# Changing a minibinder against an Apibacter GyrI-like protein

The target is a GyrI-like domain-containing protein from Apibacter.

Target sequence: MKNLETIQEFSIIGISVRTNNTDNNASVDLGVLWERFYLENIRNQITNRISEDIYCVYTDYASDYKGEYTAIIGYKVDSIDFIPDGMTSCSISQGNFLKYNLKGNIASVASVWQKIWAEDSVLNREYSADFDVYKSISTDIDHIDMDVFVAVSLR

Starting binder: MFFFFYFDFFENLTDEQRVAGYKARVNLLKRFFSKQKDDEDDDASEYAYFLAKKIYRRLREMLKKVDDEEIRKKLSKLIKEIEELLRERQ

Computed backbone of the complex, before any changes:
């Protein structure tokens, strides 16, 4: 189920990796980034969080989904004046996004993104920044609650 | 936990990609265990040990199935490294 939403400007701080979707590179790189996120207790290092939701932002696209991009896992913050060592920030500009609501198992995330890529020619994606929002952290991989936001142009 | 998203779930990974993922994870664990933290913490340490044991099991299973000698050498090296980490955490 998807809906068009206008999202106001916001910023995140988190840890990042440069990756691409070719040859399953993103599956490997994002998996490691998520494990680093937990092992390094990134949550406790980002003390000015304004939400406990976890954001995974895809930005700095070299081209479209077939090129390189930066993935950032972190938290929405009220300021980027201080960035912990080894982290980066990202500010997402106000824009229009298609929101996909997901409740289900771990395979659902990849499935939604594959659908988005398959529809790329008709979605009018801006390739400015896209993001996942994880509304709960759970060890139960069958009960994931998250949203996917894809930046689109209306014209 | 969401990091299980990417832990060997994708059936179309090549052996070389699997080795790269394991190598990155072993390196994370080496950095984690080389830091001199007090033991009153904890959830991260318990998870790191669990992850090390899981990776060890997965590497050994993969070694039984892979014929490519270059991949087998990389797996054997990673297995020795993870065994060292597990020995230090007795």
């Amino acid at each position: 189920m998807k809906n068009l939403e206008t999202i106001q400007e916001f910023s995140i701080i988190g840890i990042s990796v440069r990756t691409n979707n070719t040859d399953n590179n993103a599956s490997v790189d994002l998996g490691v980034l998520w494990e680093r996120f937990y092992l390094e207790n990134i949550r406790n290092q980002i003390t000015n969080r304004i939400s406990e939701d976890i954001y995974c932002v895809y930005t700095d696209y070299a081209s479209d989904y077939k090129g390189e991009y930066t993935a950032i896992i972190g938290y929405k913050v009220d300021s980027i004046d201080f960035i912990p060592d080894g982290m980066t920030s990202c500010s997402i500009s106000q824009g229009n996004f298609l929101k996909y609501n997901l409740k289900g198992n771990i395979a659902s995330v990849a499935s939604v993104w594959q659908k988005i890529w398959a529809e790329d020619s008709v979605l009018n994606r801006e390739y400015s920044a896209d993001f996942d929002v994880y509304k709960s952290i759970s060890t139960d991989i069958d009960h994931i609650d998250m949203d996917v936001f894809v930046a689109v142009s209306l014209r | 936990m969401f990091f299980f998203f990417y832990f060997d779930f994708f059936e179309n990974l090549t052996d070389e990609q699997r080795v790269a993922g394991y190598k990155a994870r072993v390196n994370l664990l080496k950095r984690f265990f080389s830091k001199q933290k007090d033991d009153e913490d904890d959830d991260a340490s318990e998870y790191a040990y669990f992850l090390a044991k899981k990776i060890y099991r997965r590497l050994r299973e993969m070694l039984k199935k892979v014929d490519d000698e270059e991949i087998r050498k990389k797996l054997s090296k990673l297995i020795k490294e993870i065994e060292e980490l597990l020995r230090e955490r007795q």

All structures and binding outcomes here are computational estimates, and none has been measured.

## 1. F4V+Q17D

Q: Binder F4, in the N-terminal loop, grazes target I106, while Q17 in helix 2 hydrogen-bonds to the backbone of target D23. Can the F4V+Q17D variant out-bind the starting design?

A: No, it is predicted to tie. V4 finds no lasting contact, and D17 hydrogen-bonds to target N24 instead. The binder shifts, gaining contact with target L39 but losing some with V32, so gains and losses may cancel. Neither change is kept.

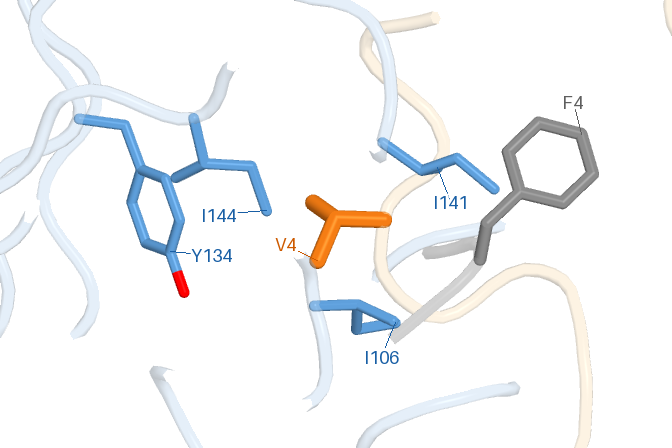
F4V near target I106, Y134, I141 and I144, with the old binder overlaid on the new pose, the old side chain gray, the new one orange and target residues blue. Dashes in these pictures mark polar contacts in a single prediction; the text follows the consensus of the predictions, so the two can differ.

## 2. Y6F

Q: Binder Y6, in the same loop, only brushes target G31. How does Y6F compare with the starting design?

A: It probably matches it in predicted binding. F6 brushes target S27 instead, suggesting that the hydroxyl contributes little in this pose. Y6 stays.

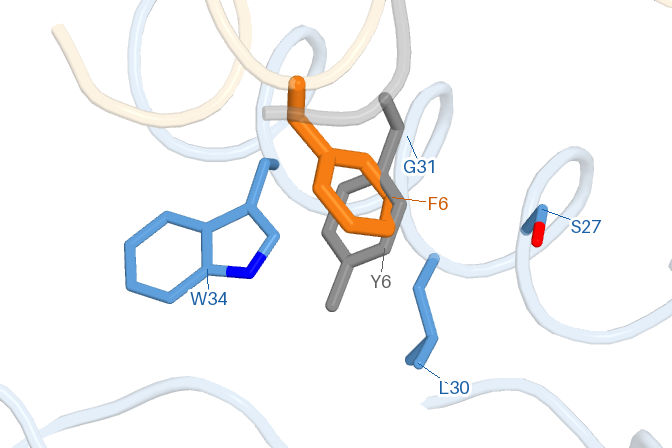
Y6F with target S27, L30, G31 and W34.

## 3. F5P+N12K+R25S

Q: Binder F5 in the loop grazes target Y134, N12 in helix 1 makes a backbone hydrogen bond to target N24, and R25 in helix 2 lies against target V32 and salt-bridges to E35. Tighter or looser after F5P+N12K+R25S?

A: Much tighter, by prediction. In a shifted pose, P5 rests on target I141, K12 only skims N24, and S25 hydrogen-bonds to E35. Binder F4 now meets target Y134, and binder L28 reaches target L39. Proline may stiffen the loop and serine may allow a closer fit, but their effects cannot be separated. This becomes the best design so far.

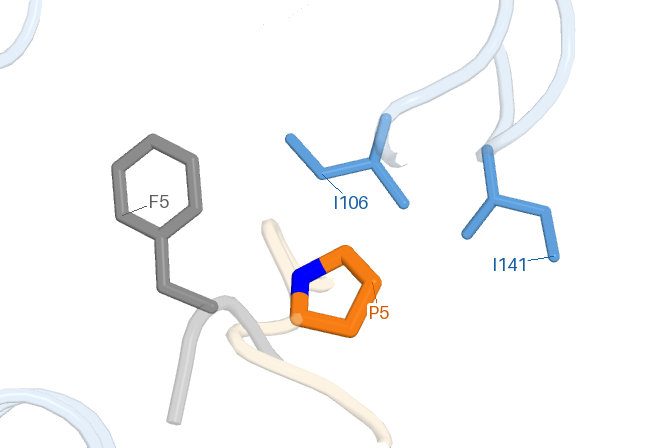
F5P near target I106 and I141, with the old binder overlaid on the new pose.

## 4. F4N

Q: Binder F4 now sits against target W34, Y134 and I144, with a backbone hydrogen bond to Y38. What happens to predicted affinity with F4N?

A: Predicted affinity rises. N4 hydrogen-bonds to the backbone of target G31 and rests against W34. The pose shifts again: binder F3 takes over the W34 contact and the bond to Y38, and binder F2 meets target Y38. The likely benefit is a polar anchor, with neighboring rings left to cover the hydrophobic surface. F4N is carried forward.

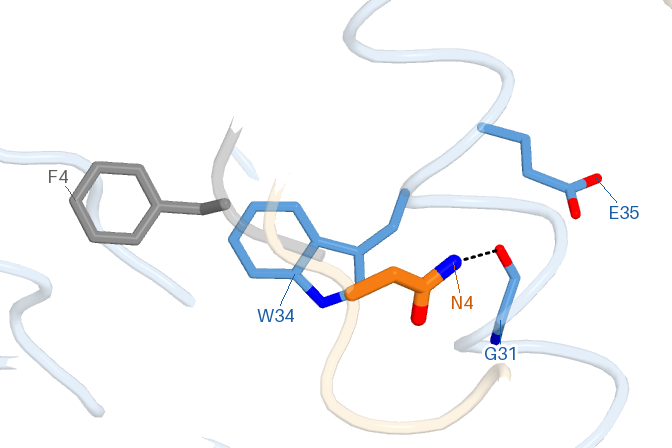
F4N near target G31, W34 and E35, with the old binder overlaid on the new pose.

## 5. L28M+Y47Q+L51I

Q: Binder L28 in helix 2 lies across target E35, R36 and L39. In helix 3, Y47 covers target E35, Y38 and L39, and L51 touches E35. Is L28M+Y47Q+L51I worth pursuing?

A: No, it is predicted to bind far worse, and the changes are dropped. The binder cannot be placed reliably, so there are no new contacts to interpret. Reshaping these side chains together may spoil their shared fit against the target helix.

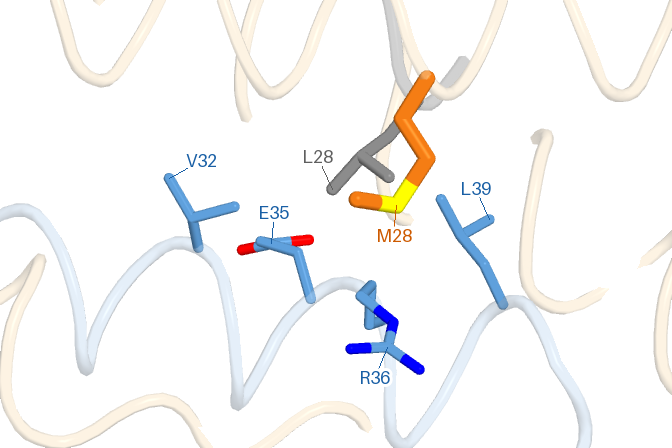
L28M with target V32, E35, R36 and L39.

## 6. N4T+F7R

Q: Binder N4 hydrogen-bonds to target G31 and touches W34, while F7 in helix 1 grazes target E35. Does N4T+F7R make the binder stickier?

A: No, it is modelled as less sticky. R7 gains a salt bridge to target E35, but T4 lacks the G31 bond, and binder F3 loses its W34 contact and its bond to Y38. An exposed salt bridge may be poor compensation for a loosened loop. Both changes are discarded.

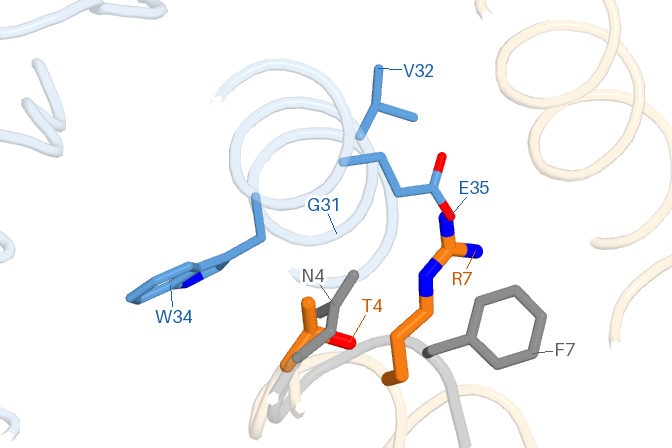
N4T and F7R with target G31, V32, W34 and E35.

## 7. F10Q+L28V+L51N

Q: Binder F10 in helix 1 rests on target V28, L28 spans target E35, R36 and L39, and L51 touches E35. Can F10Q+L28V+L51N out-bind the best design so far?

A: No, the prediction falls far short. Q10 makes no stable contact, the shorter V28 of the binder reaches only target V32, and N51 hydrogen-bonds to E35. Lost hydrophobic coverage is a plausible cause, even though binder F7 picks up new contacts. Nothing is kept.

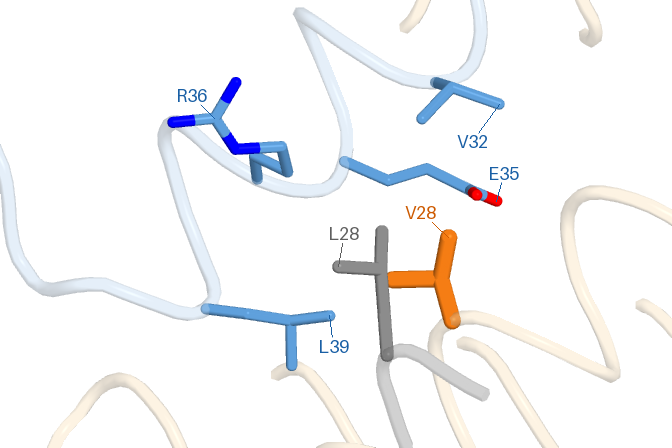
L28V with target V32, E35, R36 and L39.

## 8. G21W+A44I

Q: Binder G21 in helix 2 makes only glancing contact with target V28 and V32, and A44 in helix 3 touches target L39. How does G21W+A44I compare with the best design so far?

A: It probably outperforms it in predicted binding. W21 spreads over target V28, G31, V32 and E35 and hydrogen-bonds to E35, while I44 touches target N41. Target G31 has no side chain, which leaves room for a broad ring. Filling that space seems the likelier benefit, although neither change is tried alone. Both are carried forward.

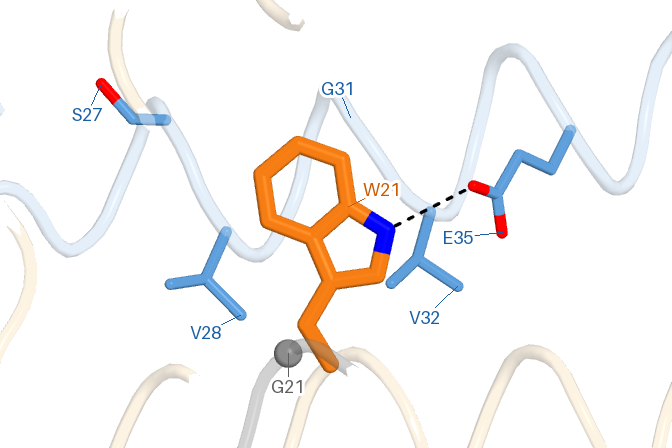
G21W with target S27, V28, G31, V32 and E35.

## 9. L29I

Q: Binder L29 in helix 2 leans on target L39. Tighter or looser after L29I?

A: Neither, really, in the prediction. I29 only just reaches target L39, which suggests that this contact matters little. L29 stays.

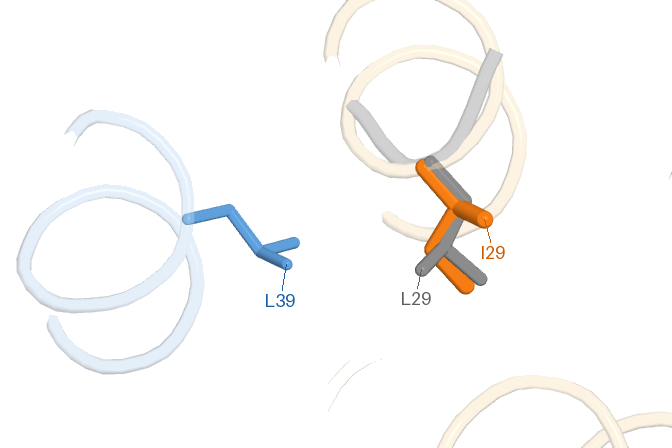
L29I beside target L39.

## 10. M1S+F32Y+S45T

Q: Binder M1 lies against the target loop at T139 and D140, F32 in helix 2 touches target L39, and S45 in helix 3 has no regular partner. What does M1S+F32Y+S45T do to predicted affinity?

A: Predicted affinity holds steady. S1 hydrogen-bonds to the backbone of target T139, Y32 keeps the L39 contact, and T45 stays clear of the target. The new bond may offset some lost packing. The changes are not adopted.

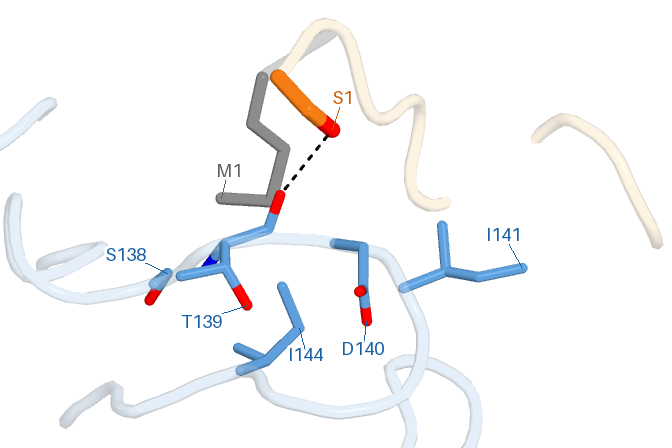
M1S with target S138, T139, D140, I141 and I144.

## 11. L28A

Q: Binder L28 still spans target E35, R36 and L39. Is L28A worth pursuing?

A: No, it is expected to bind worse. A28 scarcely reaches target R36 and L39. This lone change points to the value of leucine's reach, which probably buries both target L39 and the nonpolar stems of the charged side chains. L28 stays.

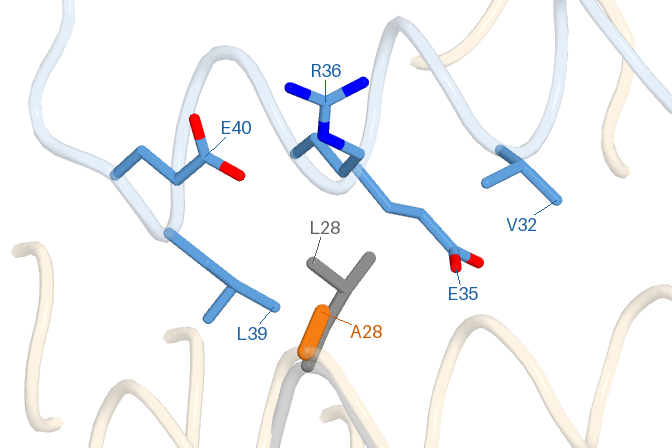
L28A with target V32, E35, R36, L39 and E40.

## 12. F3M

Q: Binder F3 nestles among target W34, I106, Y134 and I144, and its backbone hydrogen-bonds to Y38. Does F3M make the binder stickier?

A: No, it is computed to be about equally sticky. M3 keeps the backbone bond and the contacts with target Y134 and I144. A flexible hydrophobic chain can apparently stand in for the ring. With no gain, F3 stays.

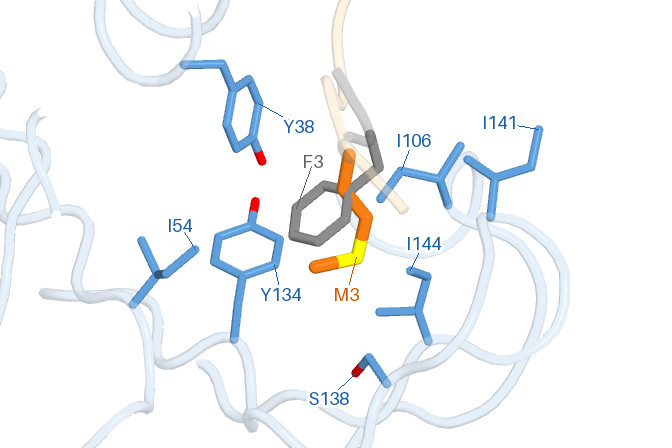
F3M with target Y38, I106, Y134 and I144.

## 13. Y6F+F9Y+L28F

Q: Binder Y6 now lies along target S27, L30, G31 and W34. F9 in helix 1 rests on target A110, and L28 spans target E35, R36 and L39. Can Y6F+F9Y+L28F out-bind the best design so far?

A: No, it is predicted to fall far short and is set aside. No trustworthy pose emerges, so contacts cannot explain the loss. A ring at binder position 28 might be too bulky, but either hydroxyl change could also contribute.

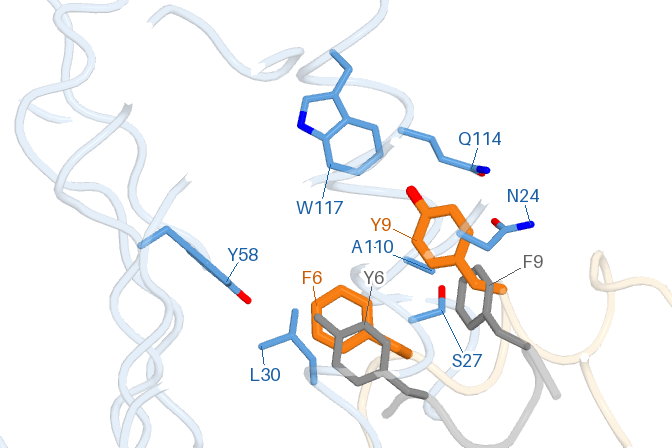
Y6F and F9Y with target S27, L30, Y58 and A110.

## 14. F3Y+W21Y+E40D

Q: Binder F3 occupies the target patch of W34, I106, Y134 and I144. W21 covers target V28, G31, V32 and E35, and loop residue E40 grazes target N41. How does F3Y+W21Y+E40D compare with the best design so far?

A: It probably underperforms it in predicted binding. Y3 hydrogen-bonds to the backbone of target D140 and meets I141, but leaves W34 and Y134. Y21 keeps the E35 bond without covering target V28, and D40 has no lasting partner. Reduced coverage at either ring could be responsible. None is kept.

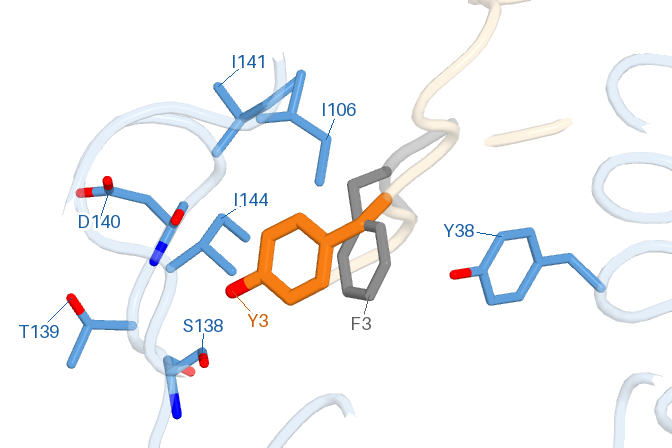
F3Y with target Y38, I106, D140, I141 and I144.

## 15. Y6F+L78F

Q: Binder Y6 lines target S27, L30, G31 and W34, whereas L78 in helix 4 has no consistent target contact. Tighter or looser after Y6F+L78F?

A: Looser, the prediction says. F6 keeps the same partners and F78 stays off the target, so the contacts offer no explanation. Y6F alone was neutral in an earlier pose. The hydroxyl may matter now, or F78 may disturb the binder's fold. Both changes are dropped.

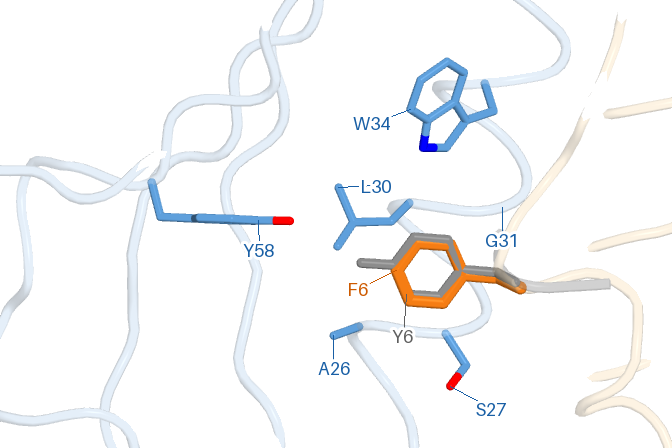
Y6F with target S27, L30, G31, W34 and Y58.

## 16. F3I+L51A

Q: Binder F3 contacts target W34, I106, Y134 and I144, and L51 rests on target E35. How does predicted affinity respond to F3I+L51A?

A: Predicted affinity falls. I3 keeps the backbone bond to target Y38 and touches I106, D140 and I144, while A51 loses hold of E35. Unlike methionine, isoleucine misses target Y134, so poorer fit there could matter, as could the gap at binder position 51. Neither change is kept.

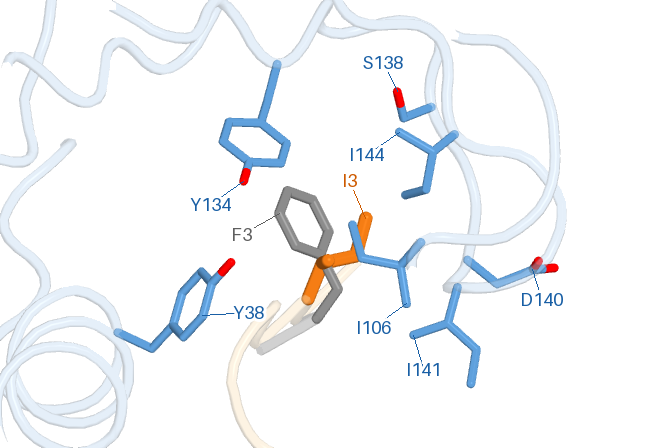
F3I with target Y38, I106, Y134, D140 and I144.

## 17. F2Y+Y47F

Q: Binder F2 in the loop touches target Y38, and Y47 lies against target Y38 and L39. Is F2Y+Y47F worth pursuing?

A: No, it is predicted to bind worse. Both rings keep their partners, leaving it unclear why adding one hydroxyl and removing another should hurt. F2 and Y47 stay.

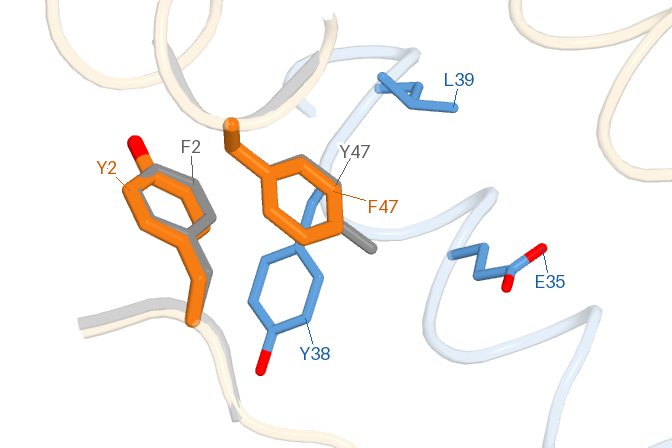
Y47F and F2Y with target E35, Y38 and L39.

## What the predictions favor

The best design overall is variant 8, which carries F4N+F5P+N12K+G21W+R25S+A44I. It has a confidently modelled interface and is predicted to bind far better than the start.

Final binder: MFFNPYFDFFEKLTDEQRVAWYKASVNLLKRFFSKQKDDEDDDISEYAYFLAKKIYRRLREMLKKVDDEEIRKKLSKLIKEIEELLRERQ

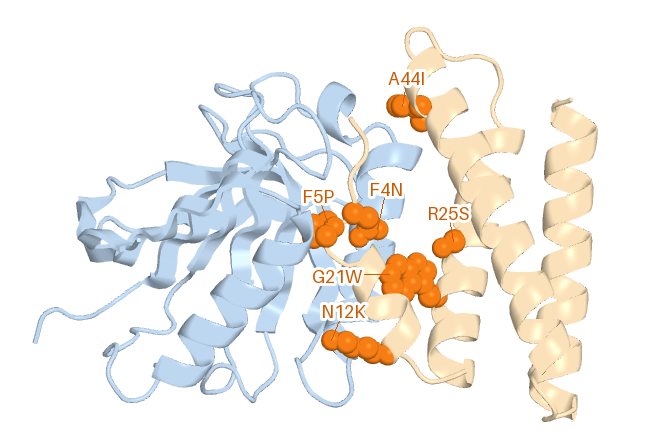
The whole final complex, with the target pale blue, the binder pale orange and side chains that differ from the start as orange spheres.

The predictions favor broad, mostly nonpolar coverage of the target helix from S27 to L39. Binder Y6 lines its early turns, W21 lies over target G31 and V32, and L28, Y47 and L51 gather around target E35 to L39. Leucine is the preferred choice at binder position 28: alanine alone lowers predicted affinity, and every combination replacing it fares far worse. Target E35 accepts hydrogen bonds from binder W21 and S25, with no apparent need for a salt bridge.

The binder's N-terminal loop covers a second patch, around target W34, I106, Y134 and I144. Here the predictions favor phenylalanine or methionine at position 3, asparagine at 4 to bond with the backbone of target G31, and proline at 5, although that proline is supported only in combination. Binder positions 1, 29, 32 and 45 tolerate the changes tried.

Avoid shrinking binder L28, and be wary of trading hydrophobic coverage or loop anchoring for a new polar contact. Even swaps between phenylalanine and tyrosine deserve care, since keeping the same target partners does not guarantee the same predicted affinity.